# Side-chain edits in a nanobody designed against a predicted acetyltransferase

The target was a predicted acetyltransferase from Enterobacteriaceae, possibly a single domain of the protein. Its binding site lay across several strands, the adjoining loops and a short helical stretch. All structures and outcomes below came from computational prediction, and no binding was measured.

Target sequence: MCWSVRGEIIATGAYKPYDQQTAEIKRIWTKSTLRKQGLAGRVVRELERLALQAGYSRIYLTTGFRQPEAVRLYLSEGYDPQFSLEVDPETFSQPPHDGRLRFTKILALESLSKTA

Starting nanobody sequence: QVQLVESGGGLVQAGGSLRLSCVVSGSISSNNIMGWYRQAPGKQRELVAAITSRGSTNYVDSVKGRFTISKDNAKKTVYLQMNSLKPEDTADYFCNLLQAPYGLTDVWGQGTQVTVSS

Backbone model:
């Protein structure tokens, strides 16, 4: 999935099936000069809409432990962190962790109404 | 290692009530989502209700105001109180645990049948 303005790619994102109820969001990228314009949140919400239309009720995704902007984004979009927000993020670089912060979200019709 | 055991299903007349229970055995993350899903014959499994470890709840529109999801963390048990049951609520009801501390773990119970007669 690519988003473009005047032929220039400004954002990308994809989801893939994880199982019958779960889609996994991957490869979200937004052009750095457009980052603070809420573009990443719009990409996430569009992927959620498409996943819900395809019959998924859940989203799974990961981000790196040194990505505080991504963490803030997913929290603001209503994702549930699968890790403690009270722990120093550097802890997640050490075993048994693998440096990934994981999020899940239940999709509902109510979440789609926020895109209007 | 994690197992979910549902109970509380049965046959009930329209307008009646049932309370489903789901007991979790094994080790679970403090950050998880538990939920109830249902599957009627010839249909895909659908979300009914979910509750996060922090207590946030979600419901499908068709059960709002009639069903209540709740949990008892000390007993590692999730409940679905189903009131004002309708024949269209007839389905197999499945408990689900979704957690991802080290990778996605998605555990399902074997289900409990709910049959609502008219």
């Amino acid at each position: 999935m690519c988003w473009s303005v005047r032929g220039e790619i400004i954002a990308t994102g994809a989801y893939k099936p994880y199982d019958q109820q779960t889609a996994e969001i991957k490869r979200i990228w937004t052009k750095s000069t457009l980052r603070k314009q809420g573009l990443a949140g719009r990409v996430v919400r569009e992927l959620e809409r498409l996943a819900l239309q395809a019959g998924y009720s859940r989203i799974y995704l990961t981000t790196g432990f040194r990505q505080p902007e991504a963490v803030r984004l997913y929290l603001s979009e209503g994702y549930d962190p699968q890790f403690s927000l009270e722990v120093d993020p550097e802890t997640f670089s050490q075993p048994p962790h693998d440096g990934r912060l994981r999020f899940t979200k239940i999709l509902a019709l109510e979440s789609l109404s926020k895109t209007a | 290692q994690v197992q979910l055991v549902e109970s509380g299903g049965g046959l009930v007349q329209a307008g009646g009530s049932l309370r489903l229970s789901c007991v979790v055995s094994g080790s679970i993350s403090s950050n998880n989502i538990m939920g109830w899903y249902r599957q009627a014959p010839g249909k895909q499994r659908e979300l009914v209700a979910a509750i996060t470890s922090r207590g946030s709840t979600n419901y499908v529109d068709s059960v709002k105001g009639r069903f209540t999801i709740s949990k008892d963390n000390a007993k590692k048990t999730v409940y679905l109180q189903m009131n004002s049951l309708k024949p269209e609520d007839t389905a197999d009801y499945f408990c689900n645990l979704l957690q991802a501390p080290y990778g996605l773990t998605d555990v399902w119970g074997q289900g409990t049948q709910v049959t609502v007669s008219s």

Numbering is sequential along each chain and follows no antibody scheme. In the starting model, the nanobody's CDR3 loop lay against target Tyr18, Arg58, Tyr60 and Arg102, while CDR1 and CDR2 met target Asp80, Pro81, Gln82 and Ile106. This design was the first running best.

## 1. Pro101Arg

Pro101Arg, in CDR3, left the ranking essentially unchanged. Like proline, arginine only grazed target Gln82 and Arg102, so its charge apparently found no partner. Binder Tyr102 lost contact with target His97, and the edit was not kept.

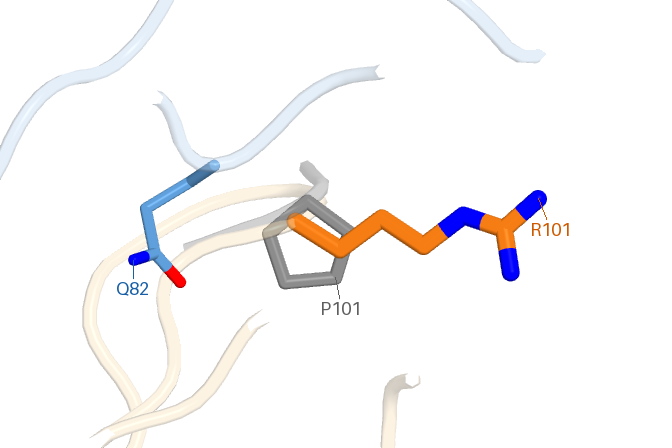
Pro101Arg is shown beside target Gln82, with the old side chain gray, the new one orange and target residues blue. Here and below, any dashes link polar atoms that lie close in one sampled model; the description keeps to bonds found in a majority of the models.

## 2. Asn31Ile, Thr52His and Gly103Tyr

Asn31Ile (CDR1), Thr52His (CDR2) and Gly103Tyr (CDR3) together ranked far worse, and the nanobody could not be placed reliably. Asn31 had rested on target Gln82, Thr52 near target Asp80, and Gly103 near target Tyr60 and Arg102. Added bulk may have crowded the interface, but no single edit could be blamed.

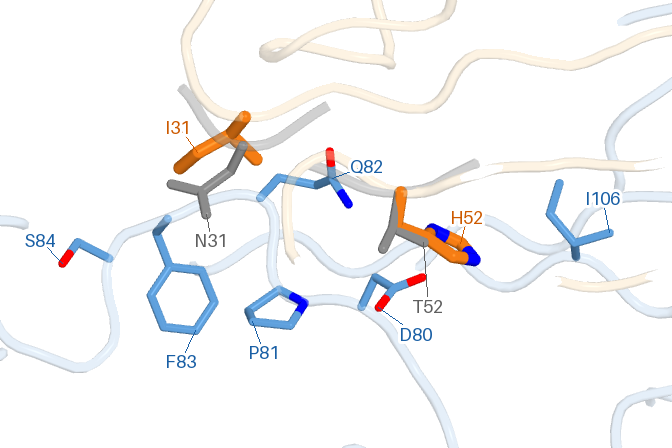
Asn31Ile and Thr52His are shown with target Asp80, Gln82 and Ile106.

## 3. Ile33Arg, Ala100Tyr and Pro101Glu

Combining Ile33Arg in CDR1 with Ala100Tyr and Pro101Glu in CDR3 gave a far worse rank and no dependable binding geometry. Ile33 had contacted target Asp80 and Ile106. Ala100 had nestled among target Tyr60, Gln82 and Arg102, where a ring might not fit, although the new charges could also have contributed.

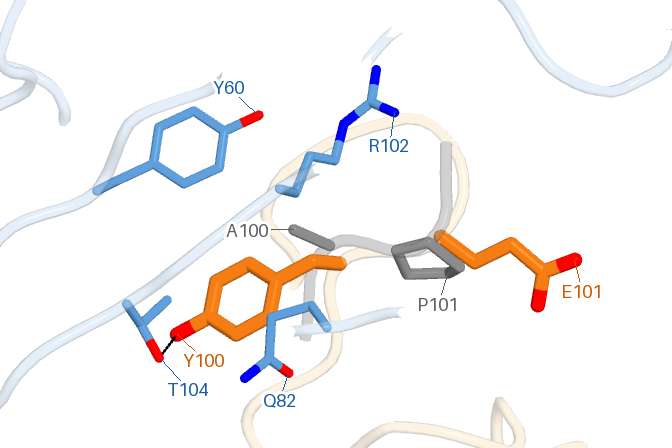
Ala100Tyr and Pro101Glu are shown with target Tyr60, Gln82 and Arg102.

## 4. Ala100Leu

Ala100Leu alone ranked far worse, leaving the placement uncertain. Alanine had fitted its methyl group against target Tyr60, Gln82 and Arg102 while its backbone hydrogen-bonded to Gln82. Because leucine is also nonpolar, size was the likelier problem.

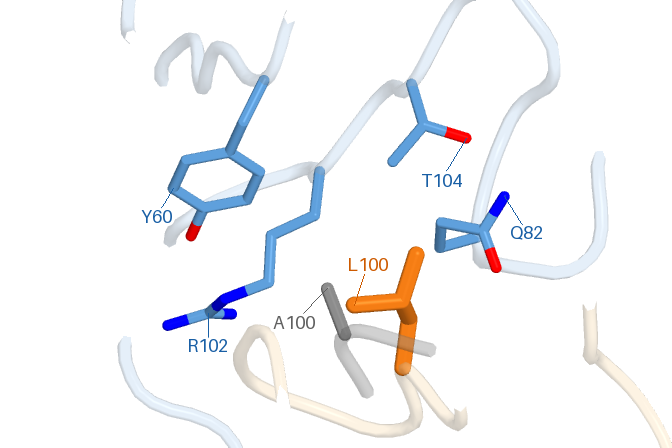
Ala100Leu is shown with target Tyr60, Gln82, Arg102 and Thr104.

## 5. Ile33Tyr, Gln99Ile and Gly103Asn

The candidate carrying Ile33Tyr in CDR1 and Gln99Ile and Gly103Asn in CDR3 ranked far worse. No trustworthy complex emerged. Tyrosine may have been too large beside target Asp80 and Ile106, or replacing the flexible glycine may have strained CDR3. Gln99 had only brushed target Gln82.

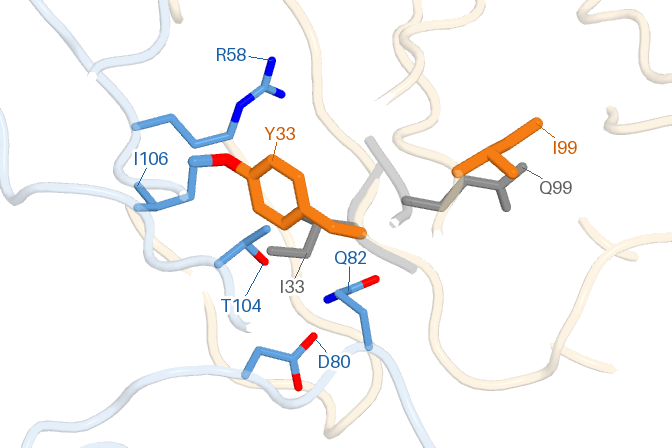
Ile33Tyr and Gln99Ile are shown with target Asp80, Gln82 and Ile106.

## 6. Asn32Tyr, Ile33Val and Pro101Lys

Asn32Tyr and Ile33Val in CDR1, with Pro101Lys in CDR3, ranked better and became the running best. Tyr32 remained marginal to target Gln82, and Val33 kept target Ile106 while releasing Asp80. Lys101 formed a backbone hydrogen bond to target Arg102, plausibly aided by the removal of proline's constraint.

In the binder framework, Tyr37 gained a hydrogen bond to target Arg58, Leu47 reached target Ser57, and Asp61 reached target Leu109. Binder Tyr102 left target His97. The gain could not be assigned to one edit.

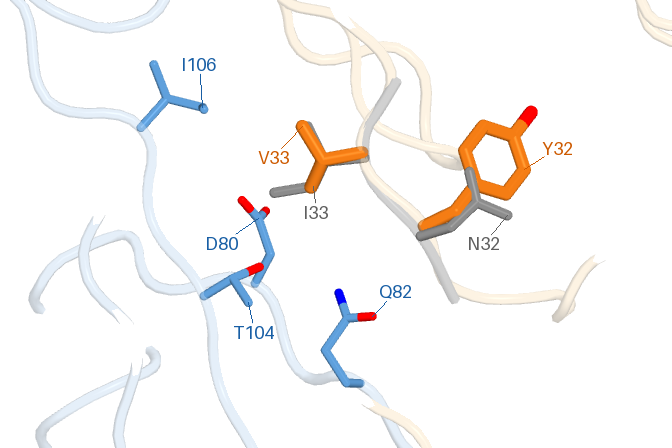
Ile33Val and Asn32Tyr are shown with target Asp80, Gln82 and Ile106.

## 7. Asn31Asp, Tyr102Arg and Leu104Met

Asn31Asp in CDR1, plus Tyr102Arg and Leu104Met in CDR3, ranked far worse, with no credible placement. Asn31 had touched target Gln82 and Phe83, Tyr102 target Pro96, and Leu104 target Tyr18 and Tyr60. The new arginine may have been repelled by target Arg102, though this was not tested separately.

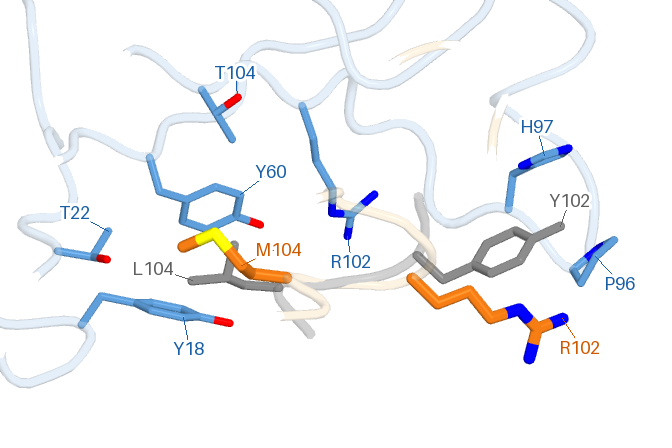
Leu104Met and Tyr102Arg are shown with target Tyr18, Tyr60, Pro96 and Arg102.

## 8. Tyr102Ile

On its own, Tyr102Ile in CDR3 ranked far worse. Tyrosine had lain against target Pro96 and made a backbone hydrogen bond to target Arg102. Isoleucine lost both and only skimmed Arg102, suggesting that this part of the loop needed to stay seated against the target.

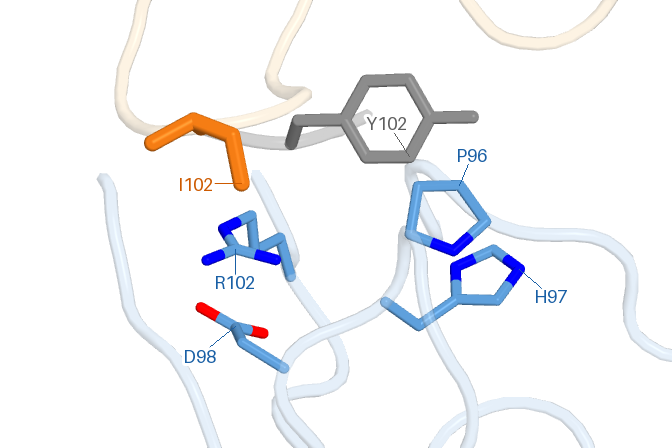
Tyr102Ile is shown with target Pro96, His97 and Arg102.

## 9. Thr52Asn, Asn58Leu and Leu104Phe

A far worse rank followed Thr52Asn and Asn58Leu in CDR2 with Leu104Phe in CDR3. Asn52 hydrogen-bonded to target Asp80, Leu58 traded target Ile106 for Ala108 and Leu109, and Phe104 added target Thr22. However, the nanobody shifted, separating binder Tyr37 from target Gln21 and Arg58, and binder Leu47 from target Ser57. The local gains apparently did not offset this displacement.

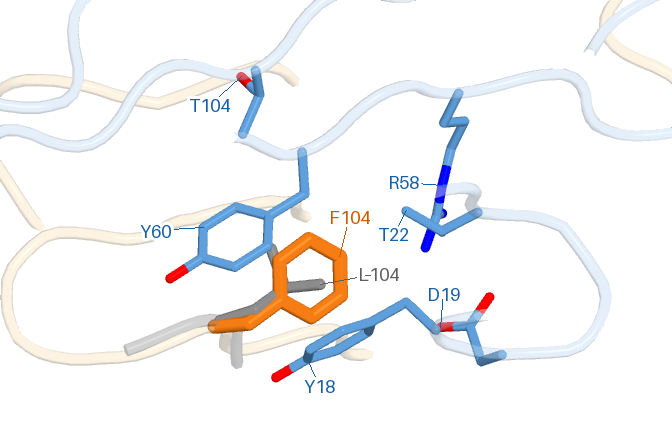
Leu104Phe is shown with target Tyr18, Thr22 and Tyr60.

## 10. Ala100Pro

Ala100Pro ranked far worse and yielded no reliable complex. Proline is compact, but its ring adds bulk, restricts the backbone and removes the amide hydrogen. Any of these could have disturbed the close fit of CDR3 among target Tyr60, Gln82 and Arg102.

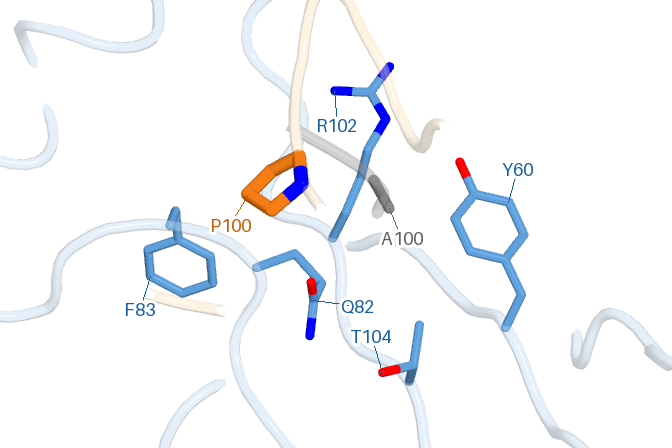
Ala100Pro is shown with target Tyr60, Gln82 and Arg102.

## 11. Leu104Trp

With Leu104Trp in CDR3, the design ranked worse. Tryptophan retained target Tyr18 and Tyr60 and added Thr22, while binder Tyr102 regained target His97. Binder Tyr37, however, lost target Gln21 and Arg58, and the salt bridge from binder Lys64 to target Glu110 broke. The large ring may have pushed the framework away.

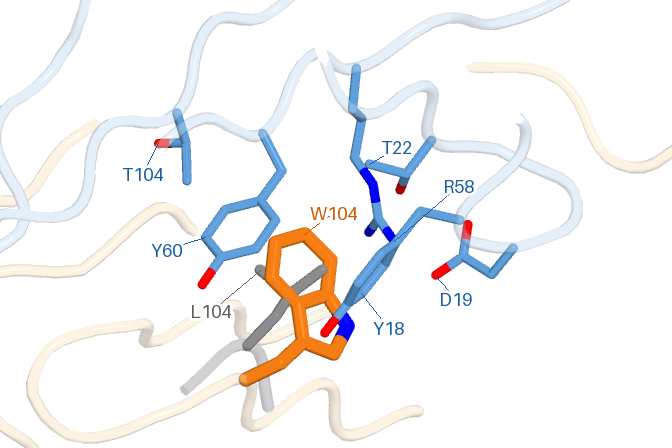
Leu104Trp is shown with target Tyr18, Thr22 and Tyr60.

## 12. Tyr32Ile

Tyr32Ile, in CDR1, ranked worse. Tyrosine had scarcely reached target Gln82, and isoleucine made no persistent contact. Binder Asn31 gained a backbone hydrogen bond to Gln82, and binder Val60 replaced Asp61 against target Leu109. These changes did not clearly explain the decline.

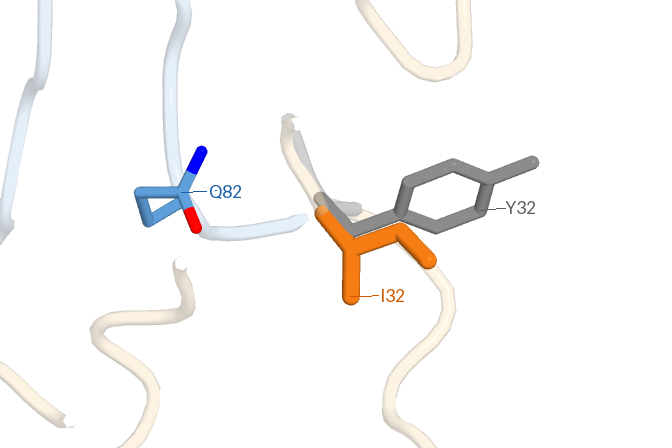
Tyr32Ile is shown with target Gln82.

## 13. Thr52Arg, Lys101Arg and Gly103Ser

Thr52Arg in CDR2, with Lys101Arg and Gly103Ser in CDR3, ranked far worse. Arg52 formed a salt bridge to target Asp80, but position 101 lost its backbone hydrogen bond to target Arg102, which Ser103 only grazed. Binder Tyr37 lost target Gln21 and its hydrogen bond to target Arg58, and binder Leu47 moved from target Ser57 to Ile106. The complementary charge evidently did not compensate.

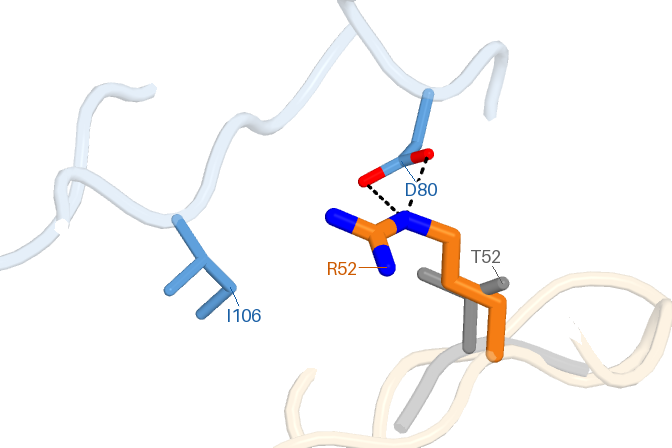
Thr52Arg is shown with target Asp80 and Ile106.

## 14. Gln99Ile

Tested alone, Gln99Ile in CDR3 ranked worse. The faint contact with target Gln82 disappeared, and binder Tyr37 and Lys64 parted from target Gln21 and Glu110, respectively. Binder Leu104 gained a backbone hydrogen bond to target Tyr18. Such distant changes suggested that the branched side chain had altered how the loop sat.

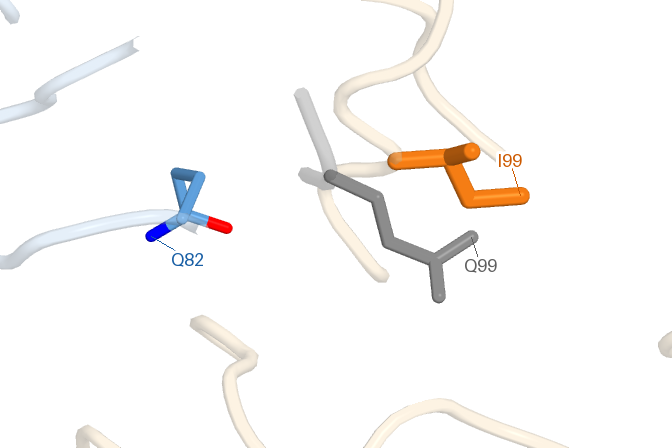
Gln99Ile is shown with target Gln82.

## 15. Asn31Tyr

Asn31Tyr in CDR1 ranked better and was carried forward as the running best. Tyrosine kept target Gln82 and Phe83 and extended to Ser84, while binder Arg54 gained a hydrogen bond to the Phe83 backbone. The broad ring probably covered this target loop more fully. That appeared to outweigh binder Leu98 leaving target Thr104 and binder Ala100 losing its backbone hydrogen bond to Gln82.

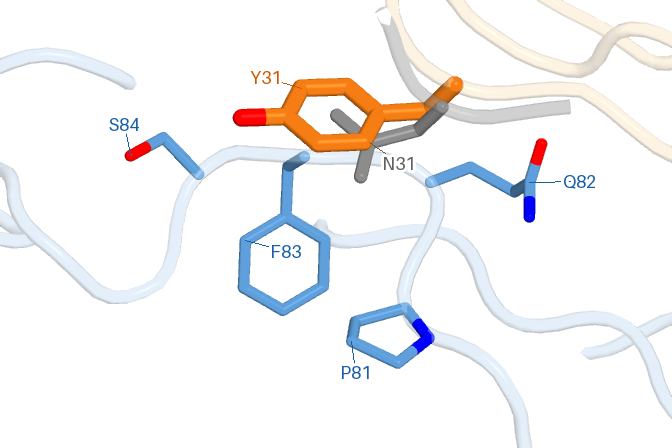
Asn31Tyr is shown with target Gln82, Phe83 and Ser84.

## 16. Asn58Leu

Asn58Leu alone, in CDR2, ranked far worse. Leucine kept target Ile106 and added Ala108, and binder Leu98 and Ala100 recovered the interactions just lost. However, binder Tyr37 separated from target Gln21 and Arg58, and binder Leu47 moved from target Ser57 to Ile106. As in candidate 9, the extra hydrophobic contact seemed to come at the framework's expense.

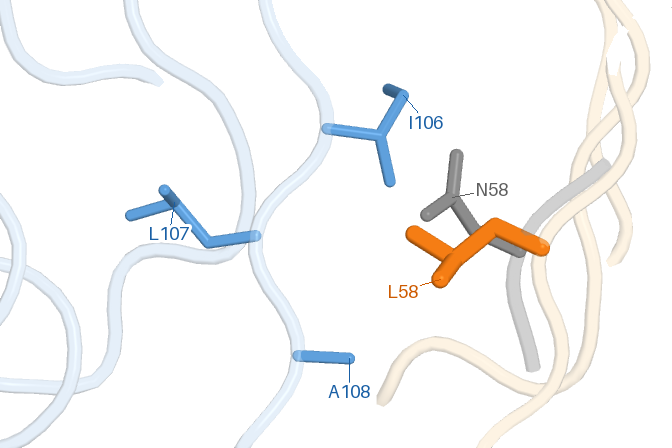
Asn58Leu is shown with target Ile106, Leu107 and Ala108.

## 17. Thr52Tyr, Leu98Glu and Ala100His

Thr52Tyr in CDR2, with Leu98Glu and Ala100His in CDR3, ranked far worse and left the complex poorly defined. Thr52 had contacted target Asp80, and Leu98 target Arg58, with which glutamate could in principle pair. Histidine again enlarged position 100, a plausible but unisolated cause.

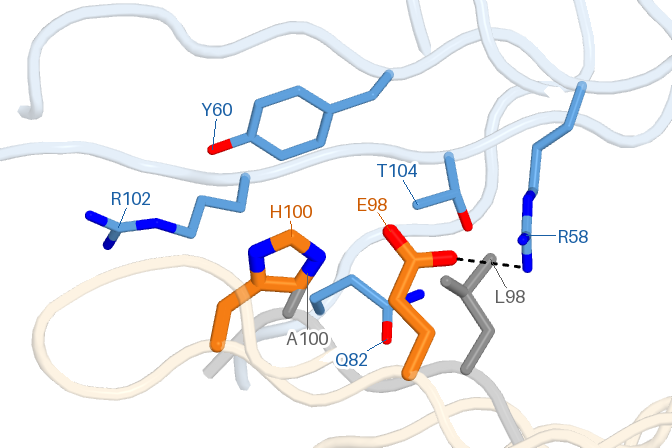
Ala100His and Leu98Glu are shown with target Arg58, Tyr60, Gln82 and Arg102.

## 18. Ala100Gln

Ala100Gln also ranked far worse. Glutamine hydrogen-bonded to target Arg102 but gave up Tyr60 and Gln82. Binder Lys101 lost its backbone bond to Arg102, binder Tyr102 left target Pro96, and binder Lys64 lost its salt bridge to target Glu110. The longer side chain probably unseated CDR3.

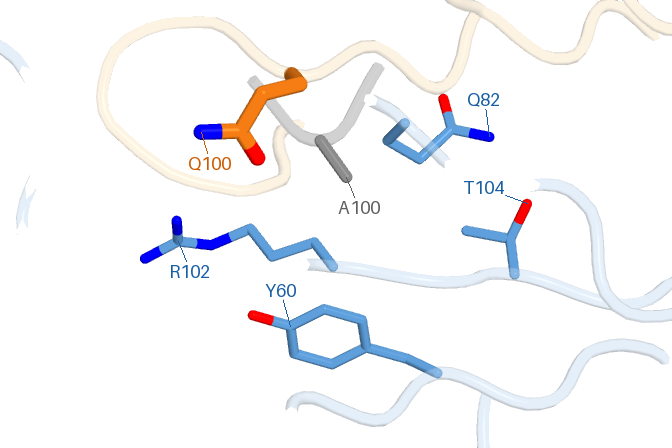
Ala100Gln is shown with target Tyr60, Gln82 and Arg102.

## 19. Leu98Trp, Lys101Tyr and Tyr102Val

The CDR3 edits Leu98Trp, Lys101Tyr and Tyr102Val ranked about level with the running best and were not kept. Trp98 extended from target Arg58 to Thr22 and Thr104, Tyr101 reached target His97, and Val102 retained target Pro96. Binder Asp61 also met target Glu110. These gains may have balanced the lost hydrogen bonds from binder positions 101 and 102 to target Arg102, and from binder Tyr37 to target Arg58.

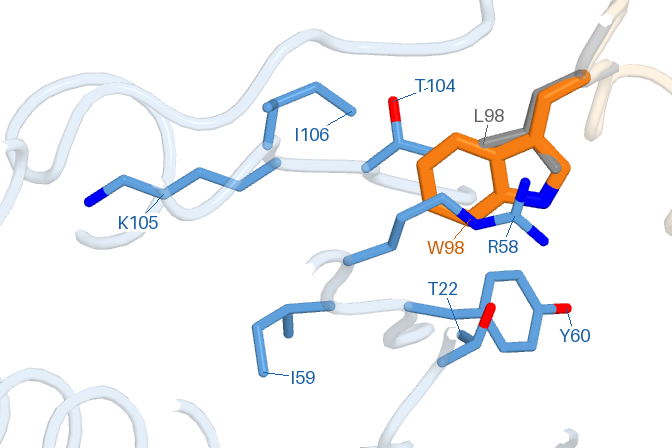
Leu98Trp is shown with target Thr22, Arg58 and Thr104.

## What the predictions favored

Candidate 15 was the best overall, carrying Asn31Tyr, Asn32Tyr, Ile33Val and Pro101Lys. It ranked far better than the start, with a moderately confident predicted interface.

Final sequence: QVQLVESGGGLVQAGGSLRLSCVVSGSISSYYVMGWYRQAPGKQRELVAAITSRGSTNYVDSVKGRFTISKDNAKKTVYLQMNSLKPEDTADYFCNLLQAKYGLTDVWGQGTQVTVSS

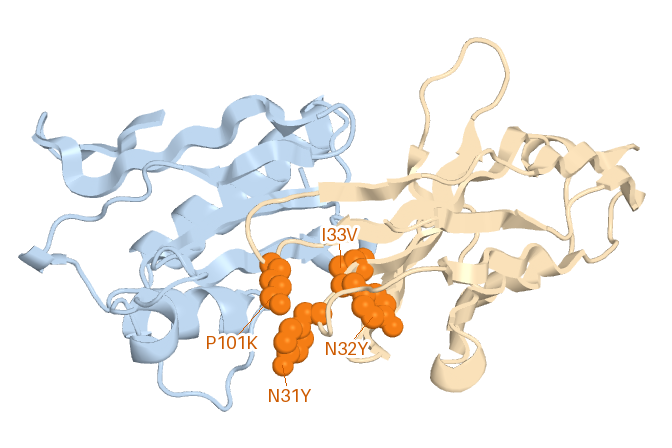
The final complex is shown with the target pale blue, the binder pale orange and side chains differing from the start as orange spheres.

In CDR3, the predictions favored alanine at position 100 among target Tyr60, Gln82 and Arg102, and leucine over tryptophan at 104 against target Tyr18 and Tyr60. Position 102 appeared to need contact with target Pro96, supplied by tyrosine or, alongside other edits, valine. Target Arg58 was held by binder Tyr37, Asn96, Leu98 and the acidic Asp106.

Elsewhere in the binder, the predictions favored tyrosine at 31 over target Gln82 to Ser84, and asparagine over leucine at 58 beside target Ile106, which Val33 also touched. The basic Arg54 and Lys64 paired with target Asp80 and Glu110.

The predictions disfavored larger residues or proline at binder position 100, and isoleucine at 32, 99 or 102. They also weighed against adding local contacts that displaced the framework from target Gln21, Ser57, Arg58 and Glu110.